# Mutating a nanobody against a RES family NAD+ phosphorylase

The target is a RES family NAD+ phosphorylase from Paracoccaceae.

Target sequence: MPAVEAVADLRIWRILRASDLPRLMDGAHHPEGRFHHDGQPAFYCSPSPQAAGHAVAPYLRPGDGPRLLVPLRLTVAGLCDLRDPATLARLGLAGDETAVPWRPQRAAGLPATTWRASDAVRASGAPGMIYTARSAPDRWHLVLFAWNAGPGSAALAPAGPPRPFIAPG

Starting nanobody, numbered sequentially along the chain: EVQLVESGGGLVQAGESLRLSCAASGSISSFVELGWYRQPPGKQREGVAAIYSSGNILYAESVKGRFAISKANAKNTVYLQMNSLRPEDTAVYYCKVARDLRVYWGQGTQVTVSS

Co-folded model of the target and the binder:
């Protein structure tokens, strides 16, 4: 039996400055994050406007130009679903790697345990992974490693007009 | 269960064209991905062209401008038009359909391009 591949067709949300709209499809800017290092590409998906707002909140500054909330449609096949024990076994993962706090490890100069999971998925050739997270263990979470980069990558497209983003107080 | 049958492969000379067809046993109007992948001799399978339900059509850089993917929903068929073929296009070509949270693959059809 071939490995079970997970499929998604869903709406995700992104908040960005109006001046940054041409870069709507860009991934993470920092060279390190929870599931990327050394400048590896990563696109962290927000499943709701509220989740997108939470993700952007630490970066909001007074005097910033206007920001936009943009819906995107994500279609992808071949995700690694790290909630599935057979997938974990195939990748050599214990299953709790994605829940280990990565920032304290990086502050101590250690490699992030979360990178074991993302590196295993990247090496498998999958365009992304479904995982659980310590902060919201009851929900699925999704990160992409390849998007709009050719067949077999995730497809992202605008799903409606940008709207003004109003930061919660 | 969806069954996929590829046809249209064969031996051609460089610069010639081929059209591959992939007939599906079920509807292709409800899909996440309809795609063509290929496995060159001694290499891993690689993506060639795909249509996504989002409306995106993606091509491998090596085939852009030469290959065109299309579909006919009424015939449950996916096509790959391959123009200006090169020896490096030699591979077994596989049809892929992703729907209903599942991925289906065809048996493959051989394309051989001689110099």
């Amino acid at each position: 039996m071939p490995a079970v591949e997970a499929v998604a067709d869903l709406r995700i949300w992104r908040i960005l400055r109006a001046s940054d709209l041409p870069r709507l499809m860009d991934g993470a800017h920092h060279p390190e994050g929870r599931f990327h290092h050394d400048g590896q590409p990563a696109f962290y998906c927000s499943p709701s406007p509220q989740a997108a707002g939470h993700a952007v909140a630490p970066y909001l500054r007074p005097g910033d130009g206007p920001r936009l909330l943009v819906p995107l449609r994500l279609t992808v096949a071949g995700l690694c679903d790290l909630r599935d024990p057979a997938t974990l076994a195939r990748l050599g993962l214990a299953g709790d790697e994605t829940a280990v706090p990565w920032r304290p490890q990086r502050a101590a100069g250690l490699p992030a345990t979360t990178w074991r999971a993302s590196d295993a998925v990247r090496a498998s050739g999958a365009p992304g992974m479904i995982y659980t997270a310590r902060s919201a263990p009851d929900r699925w979470h999704l990160v992409l490693f390849a998007w709009n980069a050719g067949p077999g990558s995730a497809a992202l497209a605008p799903a409606g007009p940008p709207r003004p983003f109003i930061a919660p107080g | 269960e969806v069954q996929l049958v590829e046809s249209g492969g064969g031996l051609v000379q460089a610069g010639e064209s081929l059209r591959l067809s992939c007939a599906a046993s079920g509807s292709i109007s409800s899909f996440v991905e309809l795609g063509w992948y290929r496995q060159p001799p001694g290499k891993q399978r690689e993506g060639v062209a795909a249509i996504y339900s989002s409306g995106n059509i993606l091509y491998a850089e090596s085939v852009k401008g030469r290959f065109a993917i299309s579909k006919a929903n009424a015939k449950n068929t996916v096509y790959l038009q391959m123009n200006s073929l090169r020896p490096e296009d030699t591979a077994v070509y596989y049809c892929k359909v992703a729907r209903d949270l599942r991925v289906y693959w065809g048996q493959g059809t051989q394309v051989t391009v001689s110099s």

All structures and outcomes here are computed predictions, not measurements.

## Mutant 1

Is the predicted effect of the binder mutation p.Leu58Ile on affinity positive, negative, or null?

Negative. In the starting design, Leu58 in CDR2 rests against target Gly150 and Pro151. Isoleucine yields no reliable binding pose, perhaps because branching nearer the backbone fits this target loop poorly. The starting design remains the template, the best design so far.

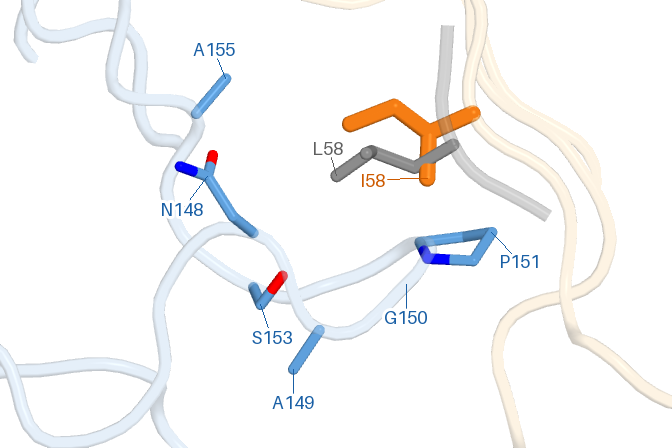
The p.Leu58Ile site, with the old side chain gray, the new one orange, and target residues, including Gly150 and Pro151, blue. Only one of the repeated predictions is pictured each time, with dashes for its possible hydrogen bonds; the text follows the consensus of the predictions, so the two can differ.

## Mutant 2

True or false: p.Tyr52Phe/p.Leu101Phe is predicted to outperform the template.

False, it falls far short. Binder Tyr52 hydrogen-bonds to the backbone of target Gly152 and Ser153 and lies against Ala155, while binder Leu101 grazes target Glu5 and Val7. The mutant cannot be placed with confidence. Losing the tyrosine hydroxyl is a plausible cause, but neither mutation is tested alone.

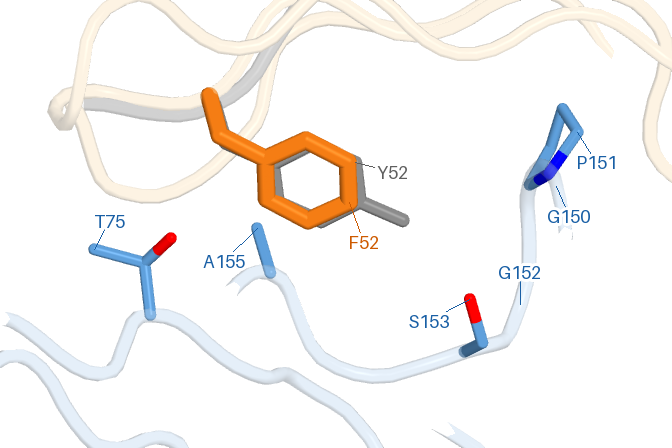
The p.Tyr52Phe site beside target Gly152, Ser153 and Ala155.

## Mutant 3

Does p.Leu58Phe compromise predicted binding relative to the template?

No, it is a large improvement. Phenylalanine keeps leucine's contacts with target Gly150 and Pro151 and also reaches Asn148 and Ala155. A broad, flat ring probably covers this surface more fully. This mutant becomes the template.

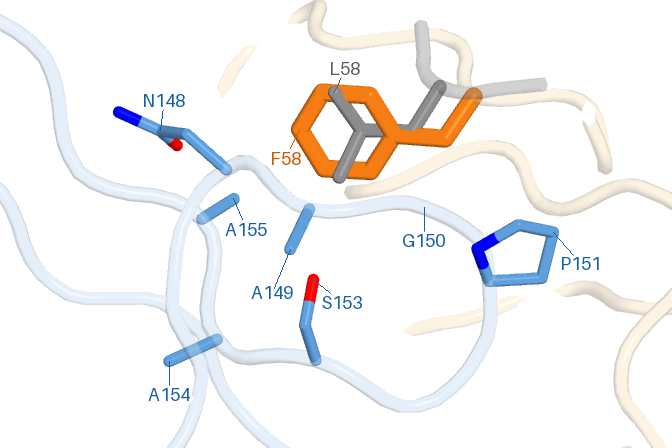
The p.Leu58Phe site with target Asn148, Gly150, Pro151 and Ala155.

## Mutant 4

True or false: p.Phe58Ser/p.Val103Ile would boost predicted affinity.

False; it drops sharply. Binder Ser58 still meets target Gly150 and Pro151 but gives up Asn148 and Ala155, and binder residue 103, in CDR3, shifts from target Glu5 to Ala77. Binder Val32, Tyr52 and Asn56 also lose contacts with target Thr75, Gly152 and Ala155, respectively. The missing ring is the likely culprit, though the pairing leaves that unproven.

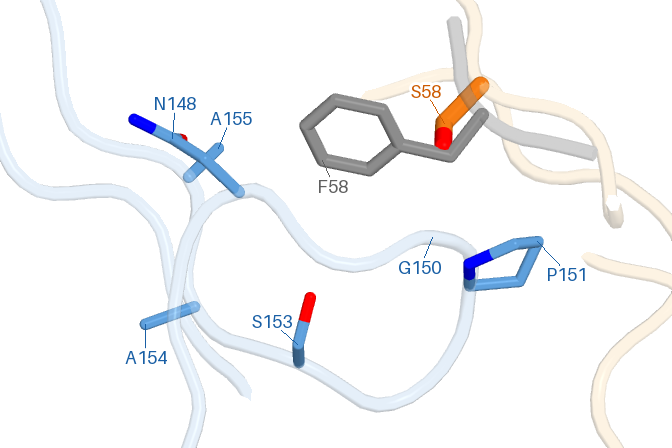
The p.Phe58Ser site with target Asn148, Gly150, Pro151 and Ala155.

## Mutant 5

Is the effect of p.Ala50Met on modelled affinity positive, negative, or null?

Negative. At this CDR2 position, alanine and methionine both touch target Pro151, so the added bulk finds no new partner. Binder Glu33 gains packing and a hydrogen bond with target Ala77, but framework Tyr37 loses both kinds of contact with target Gly152. The longer side chain may disturb how the target loop is seated.

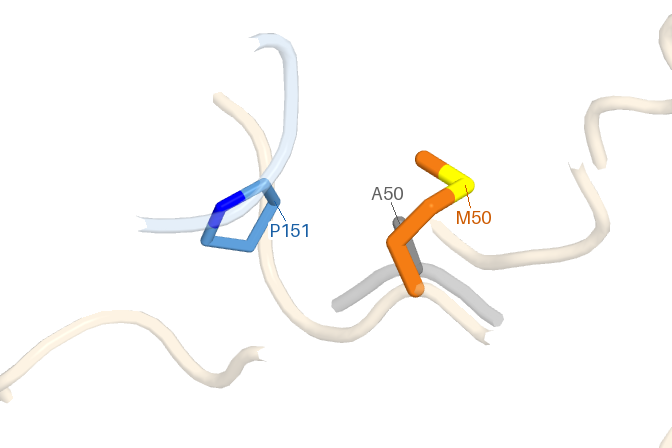
The p.Ala50Met site next to target Pro151.

## Mutant 6

True or false: the p.Phe58His mutant is expected to bind better than the template.

False, it does far worse. Binder Phe58 spans target Asn148, Gly150, Pro151 and Ala155, whereas histidine gives no dependable pose. A ring alone seems insufficient, as the smaller, more polar imidazole is a poor stand-in for phenylalanine.

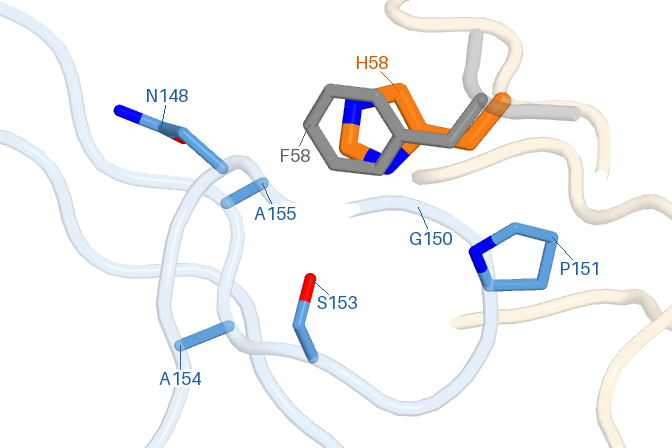
The p.Phe58His site among target Asn148, Gly150, Pro151 and Ala155.

## Mutant 7

Does p.Asn56Gly compromise computed binding?

No, it roughly matches the template, which is kept. Glycine gives up this CDR2 residue's contact with target Ala155, while binder Ser54 picks up target Arg73. Either the asparagine contributes little or the two changes offset each other.

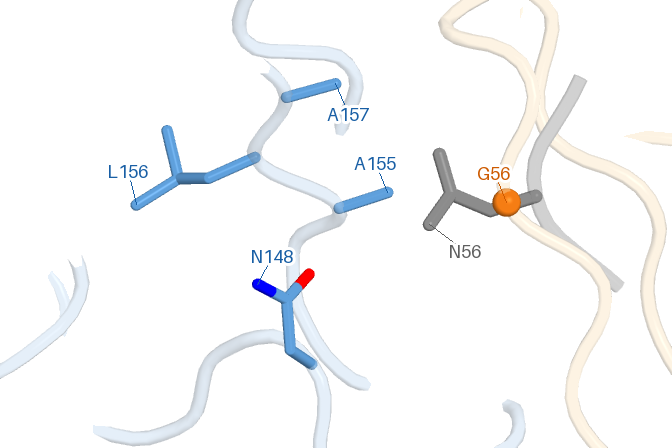
The p.Asn56Gly site near target Asn148, Ala155 and Leu156.

## Mutant 8

True or false: p.Val32Leu would raise the binder's predicted affinity.

False; it falls steeply. Val32 in CDR1 nestles against target Val7 and Thr75, and with leucine no trustworthy pose emerges. Both side chains are hydrophobic, so the problem is probably size or shape against these target strands.

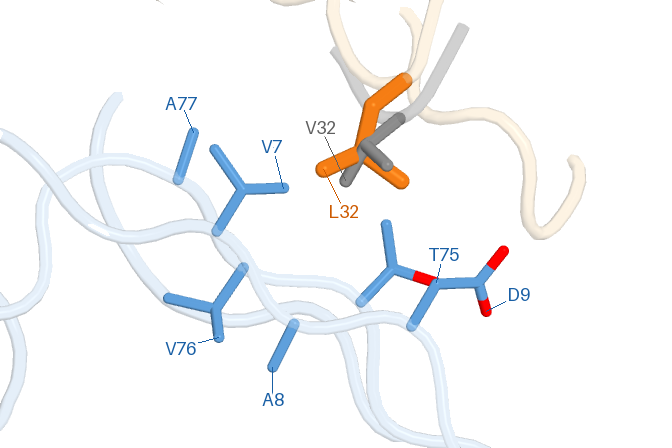
The p.Val32Leu site facing target Val7, Asp9 and Thr75.

## Mutant 9

Is the expected effect of p.Tyr52Gly/p.Val103Lys on affinity positive, negative, or null?

Strongly negative. In the template, Tyr52 leans on target Thr75 and Ala155 and hydrogen-bonds to the backbone of Gly152 and Ser153, while binder Val103 touches target Glu5. The mutant has no convincing placement. Removing the tyrosine side chain could explain this, but the lysine may share the blame.

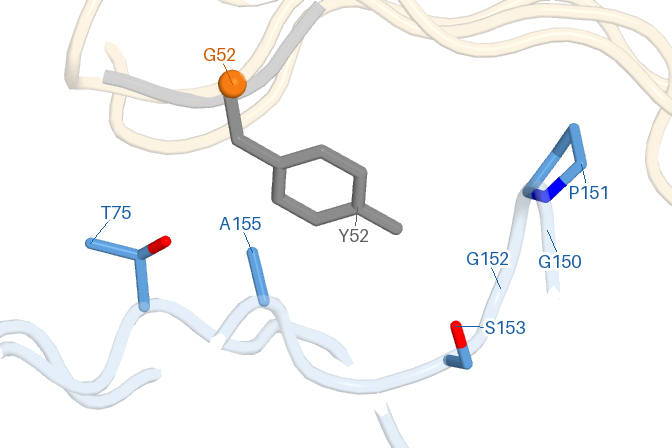
The p.Tyr52Gly site, laid onto the template's pose, with target Thr75, Gly152, Ser153 and Ala155.

## Mutant 10

True or false: p.Ser54Asp/p.Tyr59Glu would beat the template in modelled binding.

False, it trails by a wide margin. In CDR2, Ser54 packs against and hydrogen-bonds to target Thr75, and binder Tyr59 only brushes target Gly150 and Pro151. The mutant's pose is too uncertain to reveal a cause. Two added negative charges may be costly to draw out of water here.

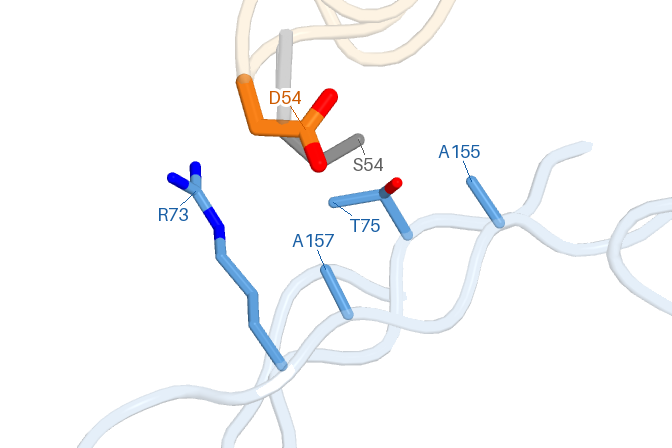
The p.Ser54Asp site, laid onto the template's pose, with target Arg73 and Thr75.

## Mutant 11

Does p.Lys96Arg/p.Leu101Trp weaken predicted binding?

No, it comes out about even. In CDR3, Trp101 settles against target Val7, which leucine only skims, and binder residue 96 stays marginal as either lysine or arginine. Binder Glu33 and Ala98 gain contacts with target Ala77 and Val7, respectively. The extra packing brings no evident benefit, and the template stands.

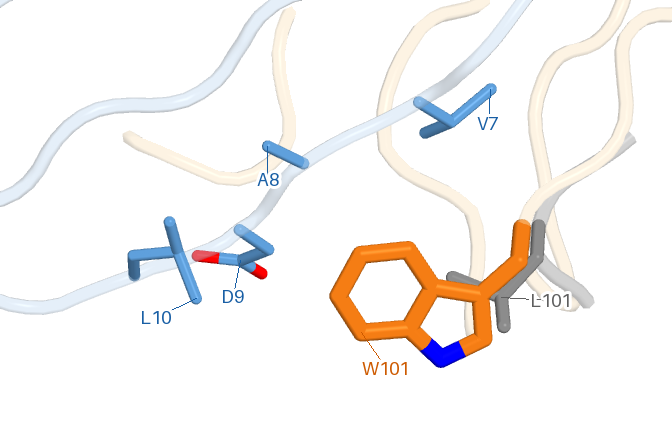
The p.Leu101Trp site alongside target Val7, Ala8 and Asp9.

## Mutant 12

True or false: p.Glu33Met would boost computed affinity.

False; it goes down a great deal. Glu33 in CDR1 lightly touches target Ala77 and Gly152, and methionine keeps only a faint contact with Ala77. Binder Val32 gains target Asp9 and binder Lys96 forms a salt bridge with target Glu5, but binder Tyr37 parts from target Gly152. Position 33 may need a polar group, although the contacts do not clearly explain so large a drop.

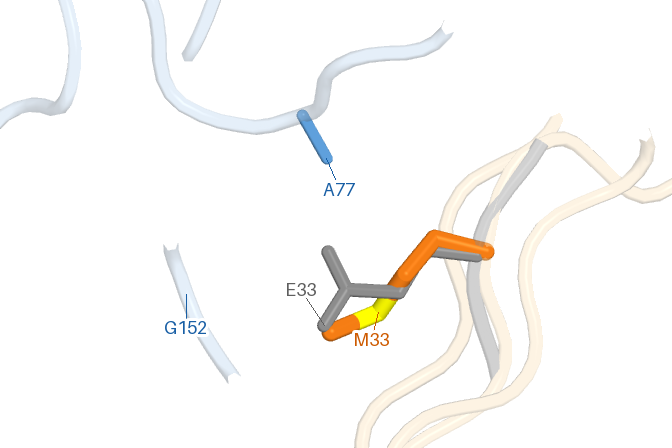
The p.Glu33Met site with target Ala77 and Gly152.

## Mutant 13

Is the effect of p.Asn56Gln on predicted affinity positive, negative, or null?

Positive. Glutamine retains the contact with target Ala155 and adds hydrogen bonds to target Asn148 and the backbone of Leu156. Binder Ala98 also meets target Val7. One more methylene apparently brings the amide within reach of new partners. This mutant, carrying Phe58 and Gln56, becomes the template.

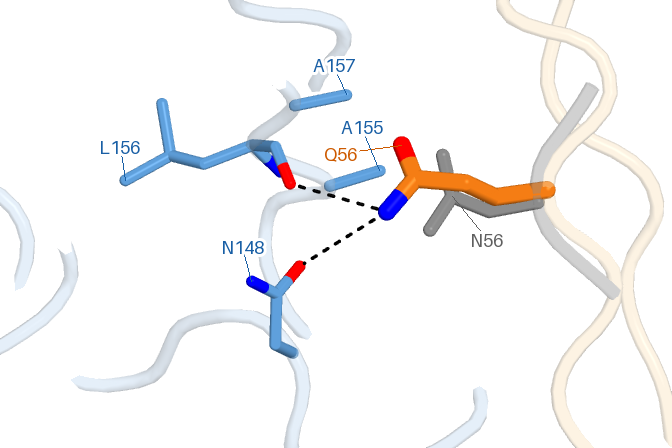
The p.Asn56Gln site with target Asn148, Ala155 and Leu156.

## Mutant 14

True or false: p.Leu101Ile is predicted to outperform the template.

False, the two roughly tie, and leucine stays. Either side chain makes only glancing contact with target Glu5 and Val7, which may explain the tolerance. Binder Ala98 loses its contact with target Val7 at no apparent cost.

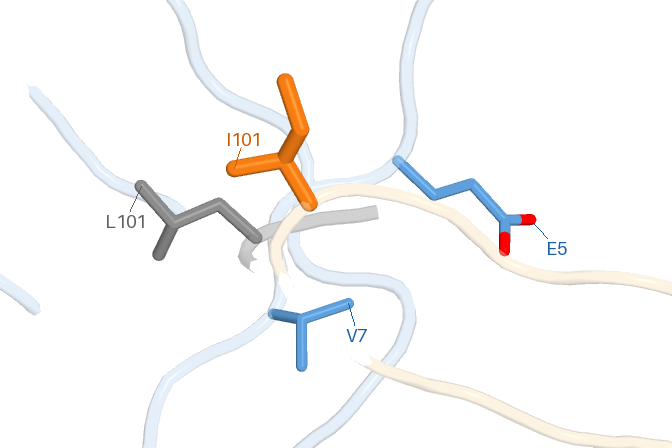
The p.Leu101Ile site near target Glu5 and Val7.

## Mutant 15

Does p.Glu33Tyr/p.Val103Ile compromise modelled binding relative to the template?

No, it improves it, and both mutations are kept. The old side chains hardly reach the target. Binder Tyr33 now lies against target Ala77 and hydrogen-bonds to the backbone of Pro151, while binder Ile103 covers target Glu5, Val7 and Ala77.

Binder Lys96 gains a salt bridge to target Glu5, and binder Val32 reaches target Asp9. Binder Tyr37 and Tyr52 lose their hydrogen bonds to target Gly152, so those appear dispensable, and Tyr52 bonds to the target's Pro151 backbone instead. The larger side chains plausibly fill loose space, but neither can be credited alone.

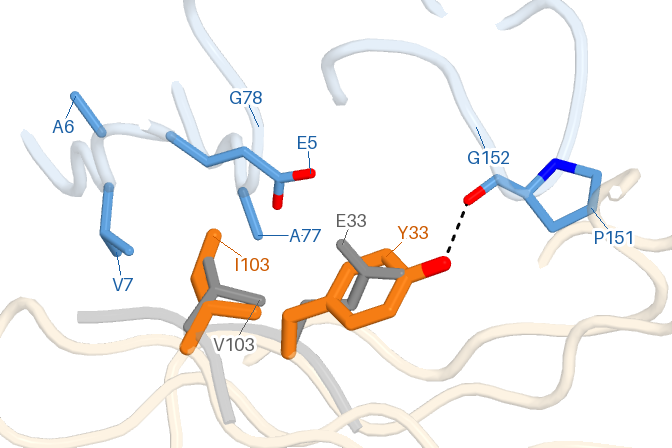
The p.Glu33Tyr/p.Val103Ile sites with target Glu5, Val7, Ala77 and Pro151.

## What the predictions favor

The best design carries p.Glu33Tyr/p.Asn56Gln/p.Leu58Phe/p.Val103Ile. It is predicted to bind far better than the starting nanobody, with a confidently modelled interface.

Final sequence: EVQLVESGGGLVQAGESLRLSCAASGSISSFVYLGWYRQPPGKQREGVAAIYSSGQIFYAESVKGRFAISKANAKNTVYLQMNSLRPEDTAVYYCKVARDLRIYWGQGTQVTVSS

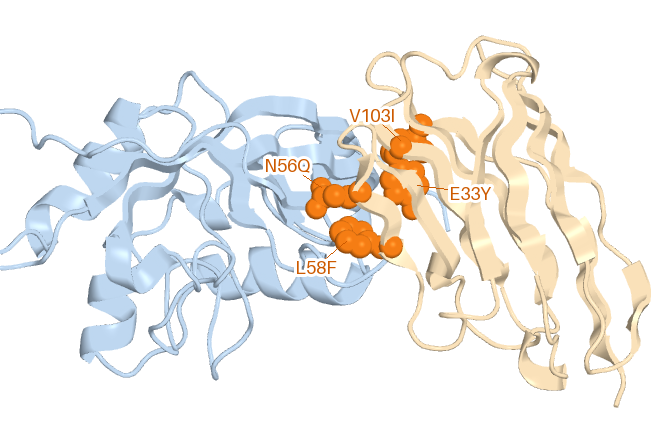
The final complex, with the target pale blue, the binder pale orange, and side chains that differ from the start as orange spheres.

Along the target stretch from Asn148 to Leu156, the predictions favor aromatic packing and hydrogen bonds from CDR2. Binder Phe58 gives the clearest gain, and Gln56 supplies an amide with enough reach. Binder Tyr52 and Ser54 seem worth keeping, though they are changed only in pairs, and the untested Ser53 hydrogen-bonds to target Asp9 and Arg73.

Around target Glu5, Val7 and Ala77, they favor binder Tyr33 together with a hydrophobic Ile103, accompanied by a compact Val32 and a positively charged Lys96. Binder position 101 tolerates some other hydrophobic residues without benefit.

In the binder, the predictions disfavor isoleucine, histidine and probably serine at 58, the added bulk of leucine at 32 or methionine at 50, methionine at 33, and paired acidic residues at 54 and 59.